Our target is an OmpR/PhoB-type domain-containing protein from Faecalibacterium, and the sequence shown may be just one domain of it.

Target sequence: MQAKRLCAHGVQLELDCNRVWVDGREVNLTETEYKILRLLMQNPQRIFPVQTLYELVWNEPYYYVSNGTVMVHIRNLRTKIEEDPQSPRRICTVWGKGYHFANGGEDDHE

Starting minibinder, 76 residues: QKIEEKTLSEVFKKYPFFTKSNLKFDEADGYLFEFESKNGKYFLAAYKFEDNYYAEIYKDDDLIKVYRIDSLSDFQ

The two are predicted to dock like this:
Amino acid sequence: MQAKRLCAHGVQLELDCNRVWVDGREVNLTETEYKILRLLMQNPQRIFPVQTLYELVWNEPYYYVSNGTVMVHIRNLRTKIEEDPQSPRRICTVWGKGYHFANGGEDDHE
Amino acid sequence: QKIEEKTLSEVFKKYPFFTKSNLKFDEADGYLFEFESKNGKYFLAAYKFEDNYYAEIYKDDDLIKVYRIDSLSDFQ
């Protein structure tokens, strides 16, 4: 199998291409939304400060406008993968620190 | 770069479809207001960066305007 998938909290994501499923239903993410989700799911215990997340996903130096850019993309990603984007359980915020994917998930490791 | 300066209140006056009844999302250290219409999806992102405050307007996920603002409390 050439493609590996990350699986956690009902989200399945292919590592090699923009294909994502939530609770068995395929969802269409933009490339930027996919890269954010992939980054967080590849590092499930890591909190990404906004600057780090921006620089890794956009491949550009962080600038003050970058904060709003990240916020908008996180909001759009949440509308596509969260049951309630206003009470997110998959793409989580840690105040003053940044964003992370939910704590490891219980998809495979009980 | 040149950044237009306004109070947060003045920004909301220019974009009156953003109101307190629009849900805001508390992200990292800021607020996000969303308005969707037939003419497009708009965001107002207001946040603190270093020692300054900013308000940004997005249409269809494109940044269309940036303001340096006085504070985050004018929308009360």

The site centres on a helical stretch of the target, where small G68 and hydrophobic M71 and V72 lead to positively charged R75 and R78. Target loops bearing Y62, Y64 and W95 flank it, and the binder covers the area with strands and loops. All structures and binding effects here are computed rather than measured, and may be mistaken.

Binder E56, on the third strand, rests against target V65. Should we consider E56K a downgrade from the starting design?

Result: Yes, a large predicted downgrade. The variant cannot be placed reliably on the target, so there are no new contacts to read. Lysine's length or positive charge may fit poorly here.

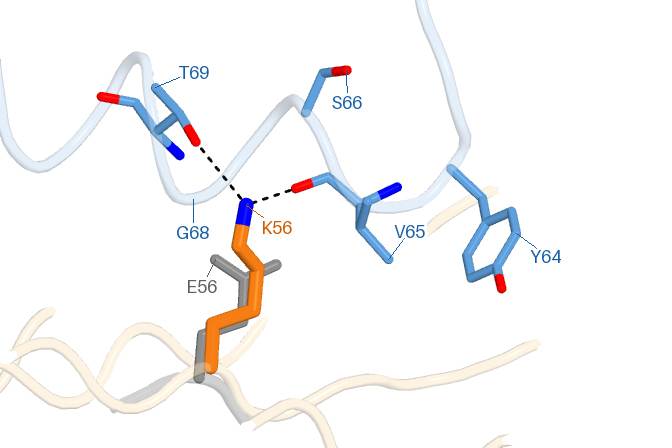
E56K near target V65 and G68, with the old side chain gray, the new one orange and target residues blue. Throughout, dashed lines are the polar contacts of just the one model drawn; the description keeps to bonds found in a majority of the models.

Binder loop residue E27 touches target M71, hydrogen-bonds to Y99 and forms a salt bridge with R78. What's the verdict on E27Q?

Result: Favourable, as predicted binding improves, and this becomes the current lead. Q27 keeps the M71 and Y99 contacts, while binder D26 takes over the salt bridge and adds backbone hydrogen bonds to target R78 and T93. Removing one of two adjacent negative charges may let the loop settle better.

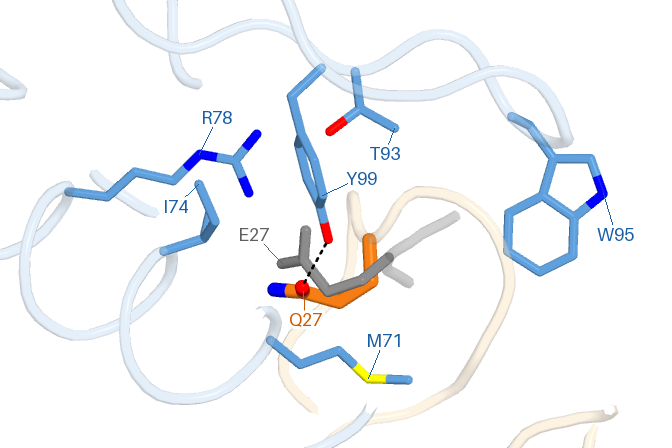
E27Q among target M71, R78 and Y99.

Binder loop residue F25 now has no steady partner, while Y47, on the second strand, meets target Y64, N67 and M71 and hydrogen-bonds to the Y64 backbone. Is the variant with F25I and Y47W predicted to be the better binder?

Result: Yes, predicted better, and both mutations carry forward. I25 grazes target Q86, and W47 gives up the hydrogen bond but extends to target Y62 and V65. The broader ring plausibly helps, though neither mutation is tested alone.

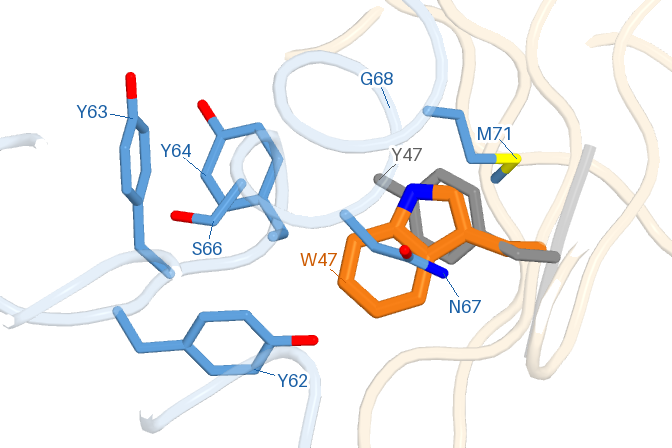
Y47W beside target Y62, Y64, N67 and M71.

Binder D26 bonds with target R78 and T93 and lies against P88. Does D26E damage binding?

Result: It does; predicted binding suffers badly. E26 retains only the R78 salt bridge, and binder A28 loses its hold on target G96 and G98. In this background, the extra methylene seems to unsettle the loop.

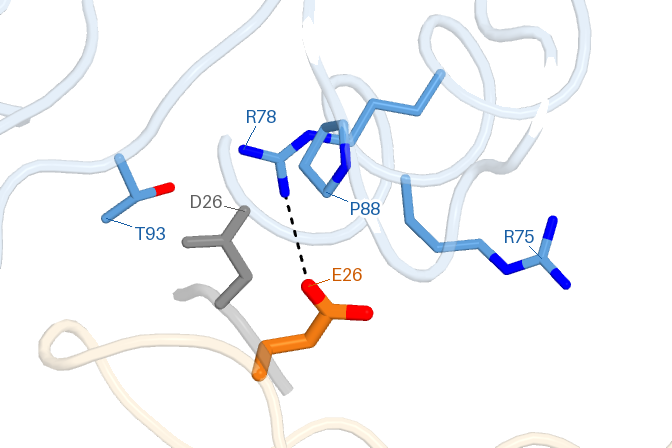
D26E near target R78, P88 and T93.

Binder I25 brushes target Q86, and F49 lies on target Y62, Y63 and Y64. On the third strand, binder Y58 covers target G68, T69 and V72, hydrogen-bonding to T69. Does the design bind better with I25Y, F49Y and Y58F?

Result: No, it is predicted to bind worse. Y25 reaches target M71, Y49 keeps the same neighbours, and F58 keeps its packing without the hydrogen bonds. Binder D26 also lets go of target R78 and P88, so a disturbed loop may contribute.

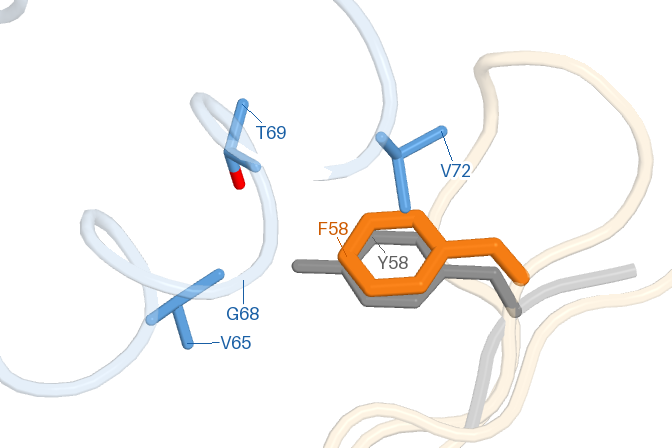
Y58F facing target G68, T69 and V72.

On the second strand, binder F43 sits against target V72 and R75, and F49 against the target's tyrosines. Binder loop residue E50 has no lasting contact. Before we order F43L, F49Y and E50G together, do they hurt binding?

Result: Yes, modelled binding suffers severely, and no dependable bound arrangement emerges. A smaller side chain at 43 or a floppier loop could be responsible, but we cannot separate the causes.

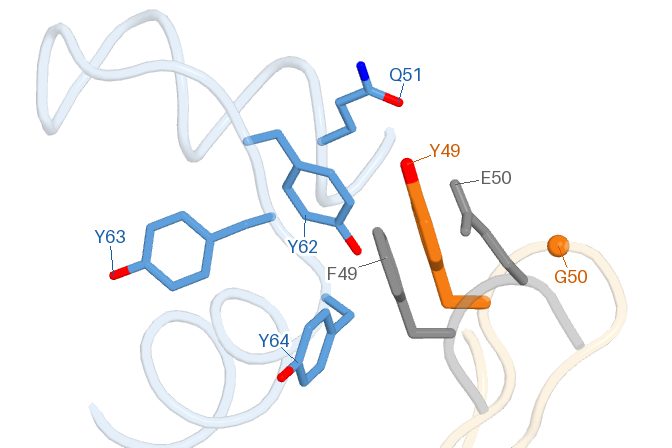
F49Y and E50G near target Y62, Y63 and Y64.

Binder D26 holds target R78 and T93, Q27 meets target M71 and Y99, and F49 faces the tyrosines. Should we count D26K, Q27E and F49Y as a downgrade from the current lead?

Result: Yes, a steep predicted downgrade. Y49 keeps its partners, but K26 and E27 exchange theirs for target W95, which E27 hardly reaches. Lysine is probably unwelcome beside the target's positive R78, and E27 undoes an earlier gain.

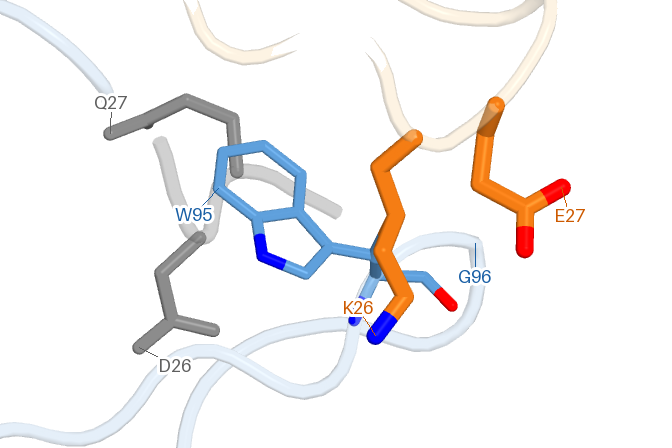
Q27E and D26K near target W95 and G96, with the old binder overlaid on the new pose.

Binder K24 leans on target R75 despite their like charges, Q27 engages target M71 and Y99, and A45 touches target G68. What's the verdict on K24N, Q27L and A45V?

Result: Unfavourable, with much weaker predicted binding. N24 only skims target R75 and Q86, L27 cannot hydrogen-bond to Y99, and V45 adds contact with M71. Binder D26 and A28 also lose contacts, suggesting that added hydrophobic bulk does not repay a loosened loop.

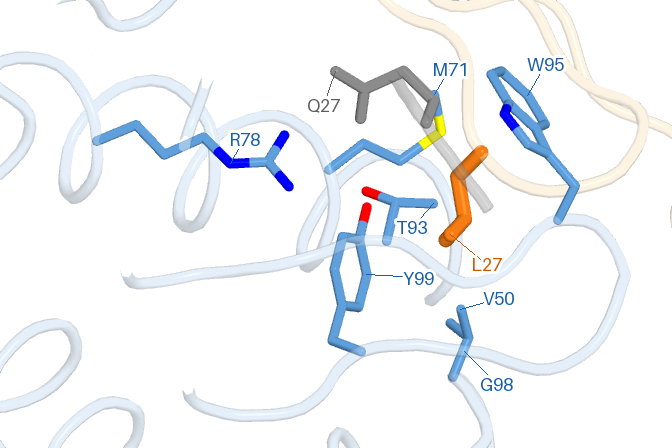
Q27L among target M71, W95 and Y99.

Recall that binder D26 grips target R78 and T93, F49 meets the tyrosines, and Y58 hydrogen-bonds to target T69. Is the variant combining D26E, F49Y and Y58F predicted to be the better binder?

Result: Yes, predicted better, and it becomes the current lead. E26 pairs with target R78 and touches M71, while both rings keep their packing. Binder I25 reaches target W95, and Q27 switches its hydrogen bonding to the backbone of target G96 and G98. Each mutation has appeared in a losing variant, so context evidently matters, though the contacts do not fully explain the reversal.

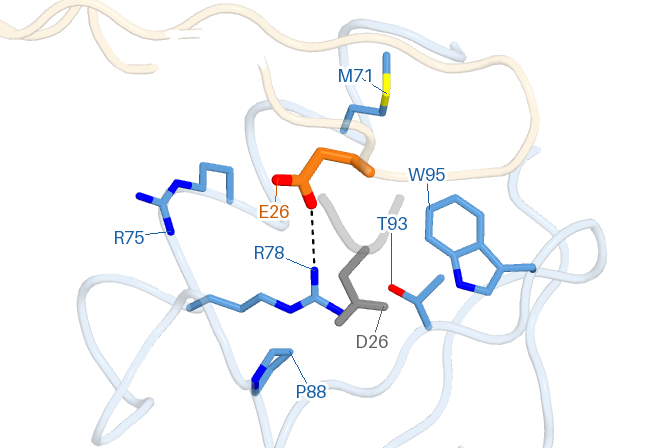
D26E beside target M71, R78 and W95.

In the binder's strands, K48 makes a backbone hydrogen bond to target N67, E56 touches target V65 and bonds to the G68 backbone, and K65 has no stable partner. Do K48E, E56A and K65R damage binding?

Result: They don't; predicted binding improves, and all three are kept. E48 grazes N67, while A56 and R65 make no steady contact. The benefit may be indirect, since binder W47 now bonds to the target Y64 backbone and Q27 returns to target M71 and Y99, although binder E26 loses its salt bridge.

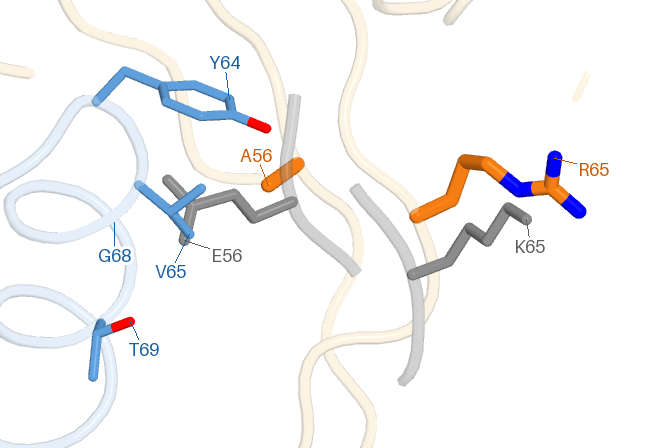
E56A and K65R with target Y64, V65 and G68.

Binder G30 lightly touches target M71 and W95, E34 forms a salt bridge with target R75, and K41 hydrogen-bonds to target T79. Does the design bind better with G30Y, E34I and K41H?

Result: No, it is predicted to bind far worse. Y30 gains target V50 and N67, I34 meets M71, and H41 has no steady partner. Binder E36 takes up target R75, but Q27 loses target M71 and Y99. The lost polar contacts may outweigh the new packing.

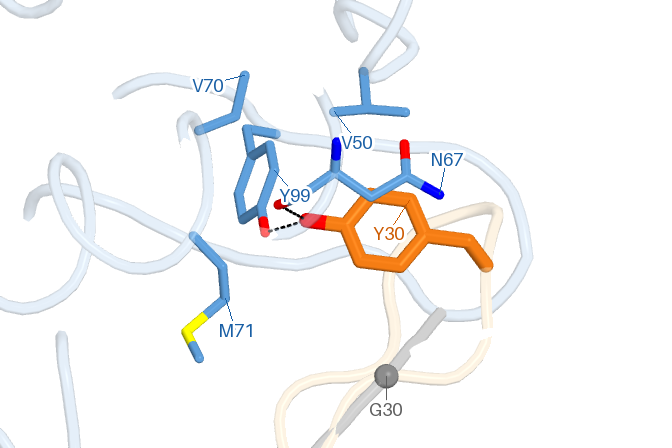
G30Y near target V50, N67 and M71, with the old binder overlaid on the new pose.

Binder K24 lies along target R75, and F58 spans target G68, T69 and V72. Before K24R and F58L go on the order sheet, do they hurt binding?

Result: Yes, computed binding suffers. R24 adds target Q86 but remains beside a like charge, and L58 reaches only V72. Leucine probably covers this helix less well than a flat ring.

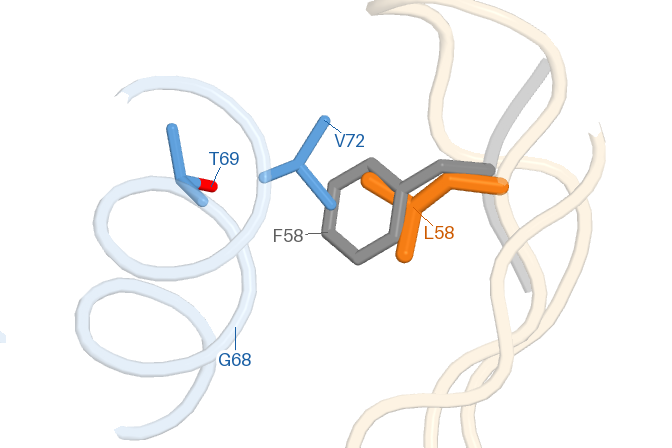
F58L opposite target G68, T69 and V72.

Binder E34, on the first strand, pairs with target R75, while F58 covers that same helical patch. Should E34F with F58I be considered a downgrade?

Result: Yes, a predicted downgrade. F34 rests on R75 without a salt bridge, and I58 scarcely reaches target G68 and V72. Either lost charge pairing or lost coverage could account for it.

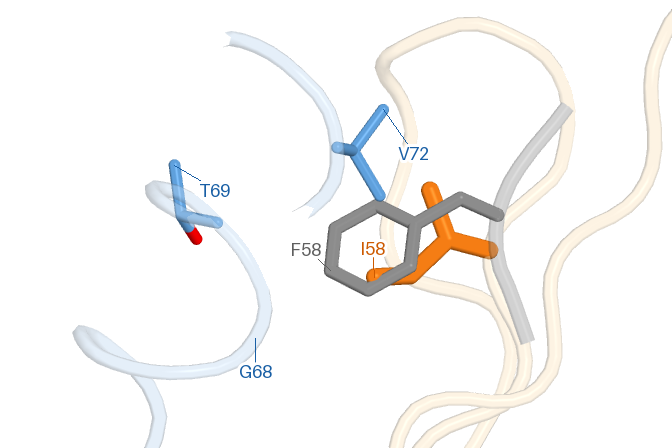
F58I beside target G68, T69 and V72.

Binder E48, on the second strand, makes only glancing contact with target N67. What's the verdict on E48P?

Result: Neutral. Predicted binding is about unchanged, and the current lead stays. P48 touches N67 just as lightly, suggesting that this side chain contributes little. Binder E26 gains contacts with target R78, P88 and T93, without evident benefit.

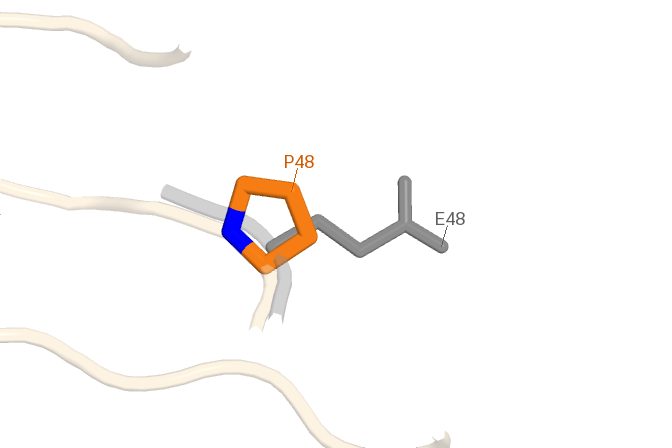
E48P, with no target residue near enough to draw.

In the binder's loops, E26 skims target W95, A28 bonds backbone to backbone with target G96 and touches G98 and Y99, and D61 meets target H73. Is the variant with E26Y, A28G and D61L predicted to be the better binder?

Result: No, predicted comparable, so it is not kept. Y26 finds no steady partner, G28 loses the backbone bond, and L61 adds target V72. Gains and losses may cancel.

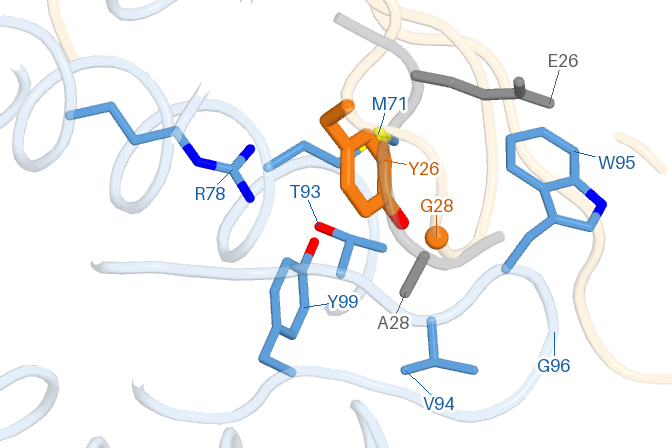
A28G and E26Y near target T93, W95 and G96.

Binder K24 still sits against target R75, and Y31, on the first strand, brushes target M71 and W95. Do K24I and Y31K damage binding?

Result: They don't; predicted binding is stable, and the current lead stands. I24 touches R75 without repulsion, and K31 grazes M71. Binder K41 now approaches R75, perhaps offsetting that relief.

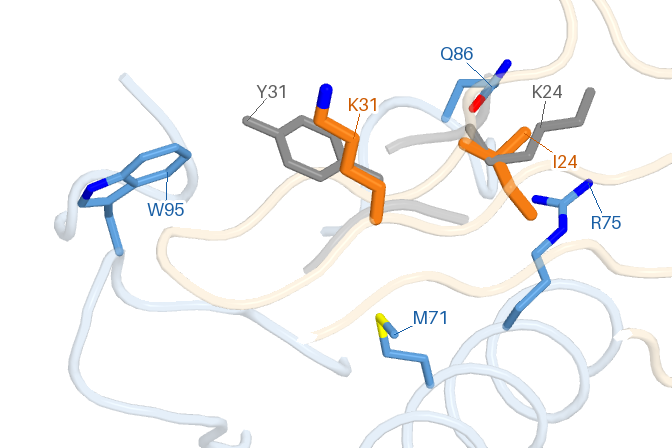
K24I and Y31K with target M71, R75 and W95.

The best design overall carries F25I, D26E, E27Q, Y47W, K48E, F49Y, E56A, Y58F and K65R, and is predicted to bind far better than the start.

Final sequence: QKIEEKTLSEVFKKYPFFTKSNLKIEQADGYLFEFESKNGKYFLAAWEYEDNYYAAIFKDDDLIRVYRIDSLSDFQ

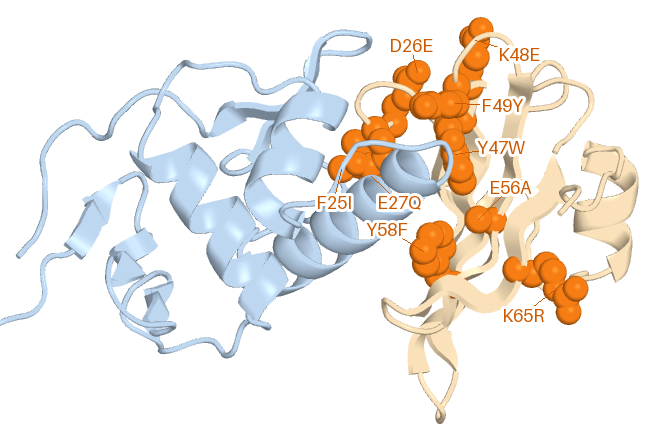
The whole final complex, with the target pale blue, the binder pale orange and side chains that differ from the start as orange spheres.

So what does this target want? The predictions favour an aromatic binder face, with W47 across target Y64 to M71, Y49 on the target's tyrosine loop, F58 over target G68, T69 and V72, and F43 against target V72 and R75. Hydrophobic binder L32 adds cover for target M71.

Around that face, they favour well-placed polar partners: neutral Q27 for target Y99, the A28 backbone for target G96, acidic E34 for target R75, and K41 for target T79. A small alanine suffices at binder position 56, while the choice between aspartate and glutamate at 26 depends on the rest of the design.

The predictions argue against lysine at binder position 56. Less certainly, because these mutations come in groups, they also disfavour lysine at 26, leucine at 27, hydrophobic replacements at 34, and aliphatic side chains in place of the rings at 43 and 58.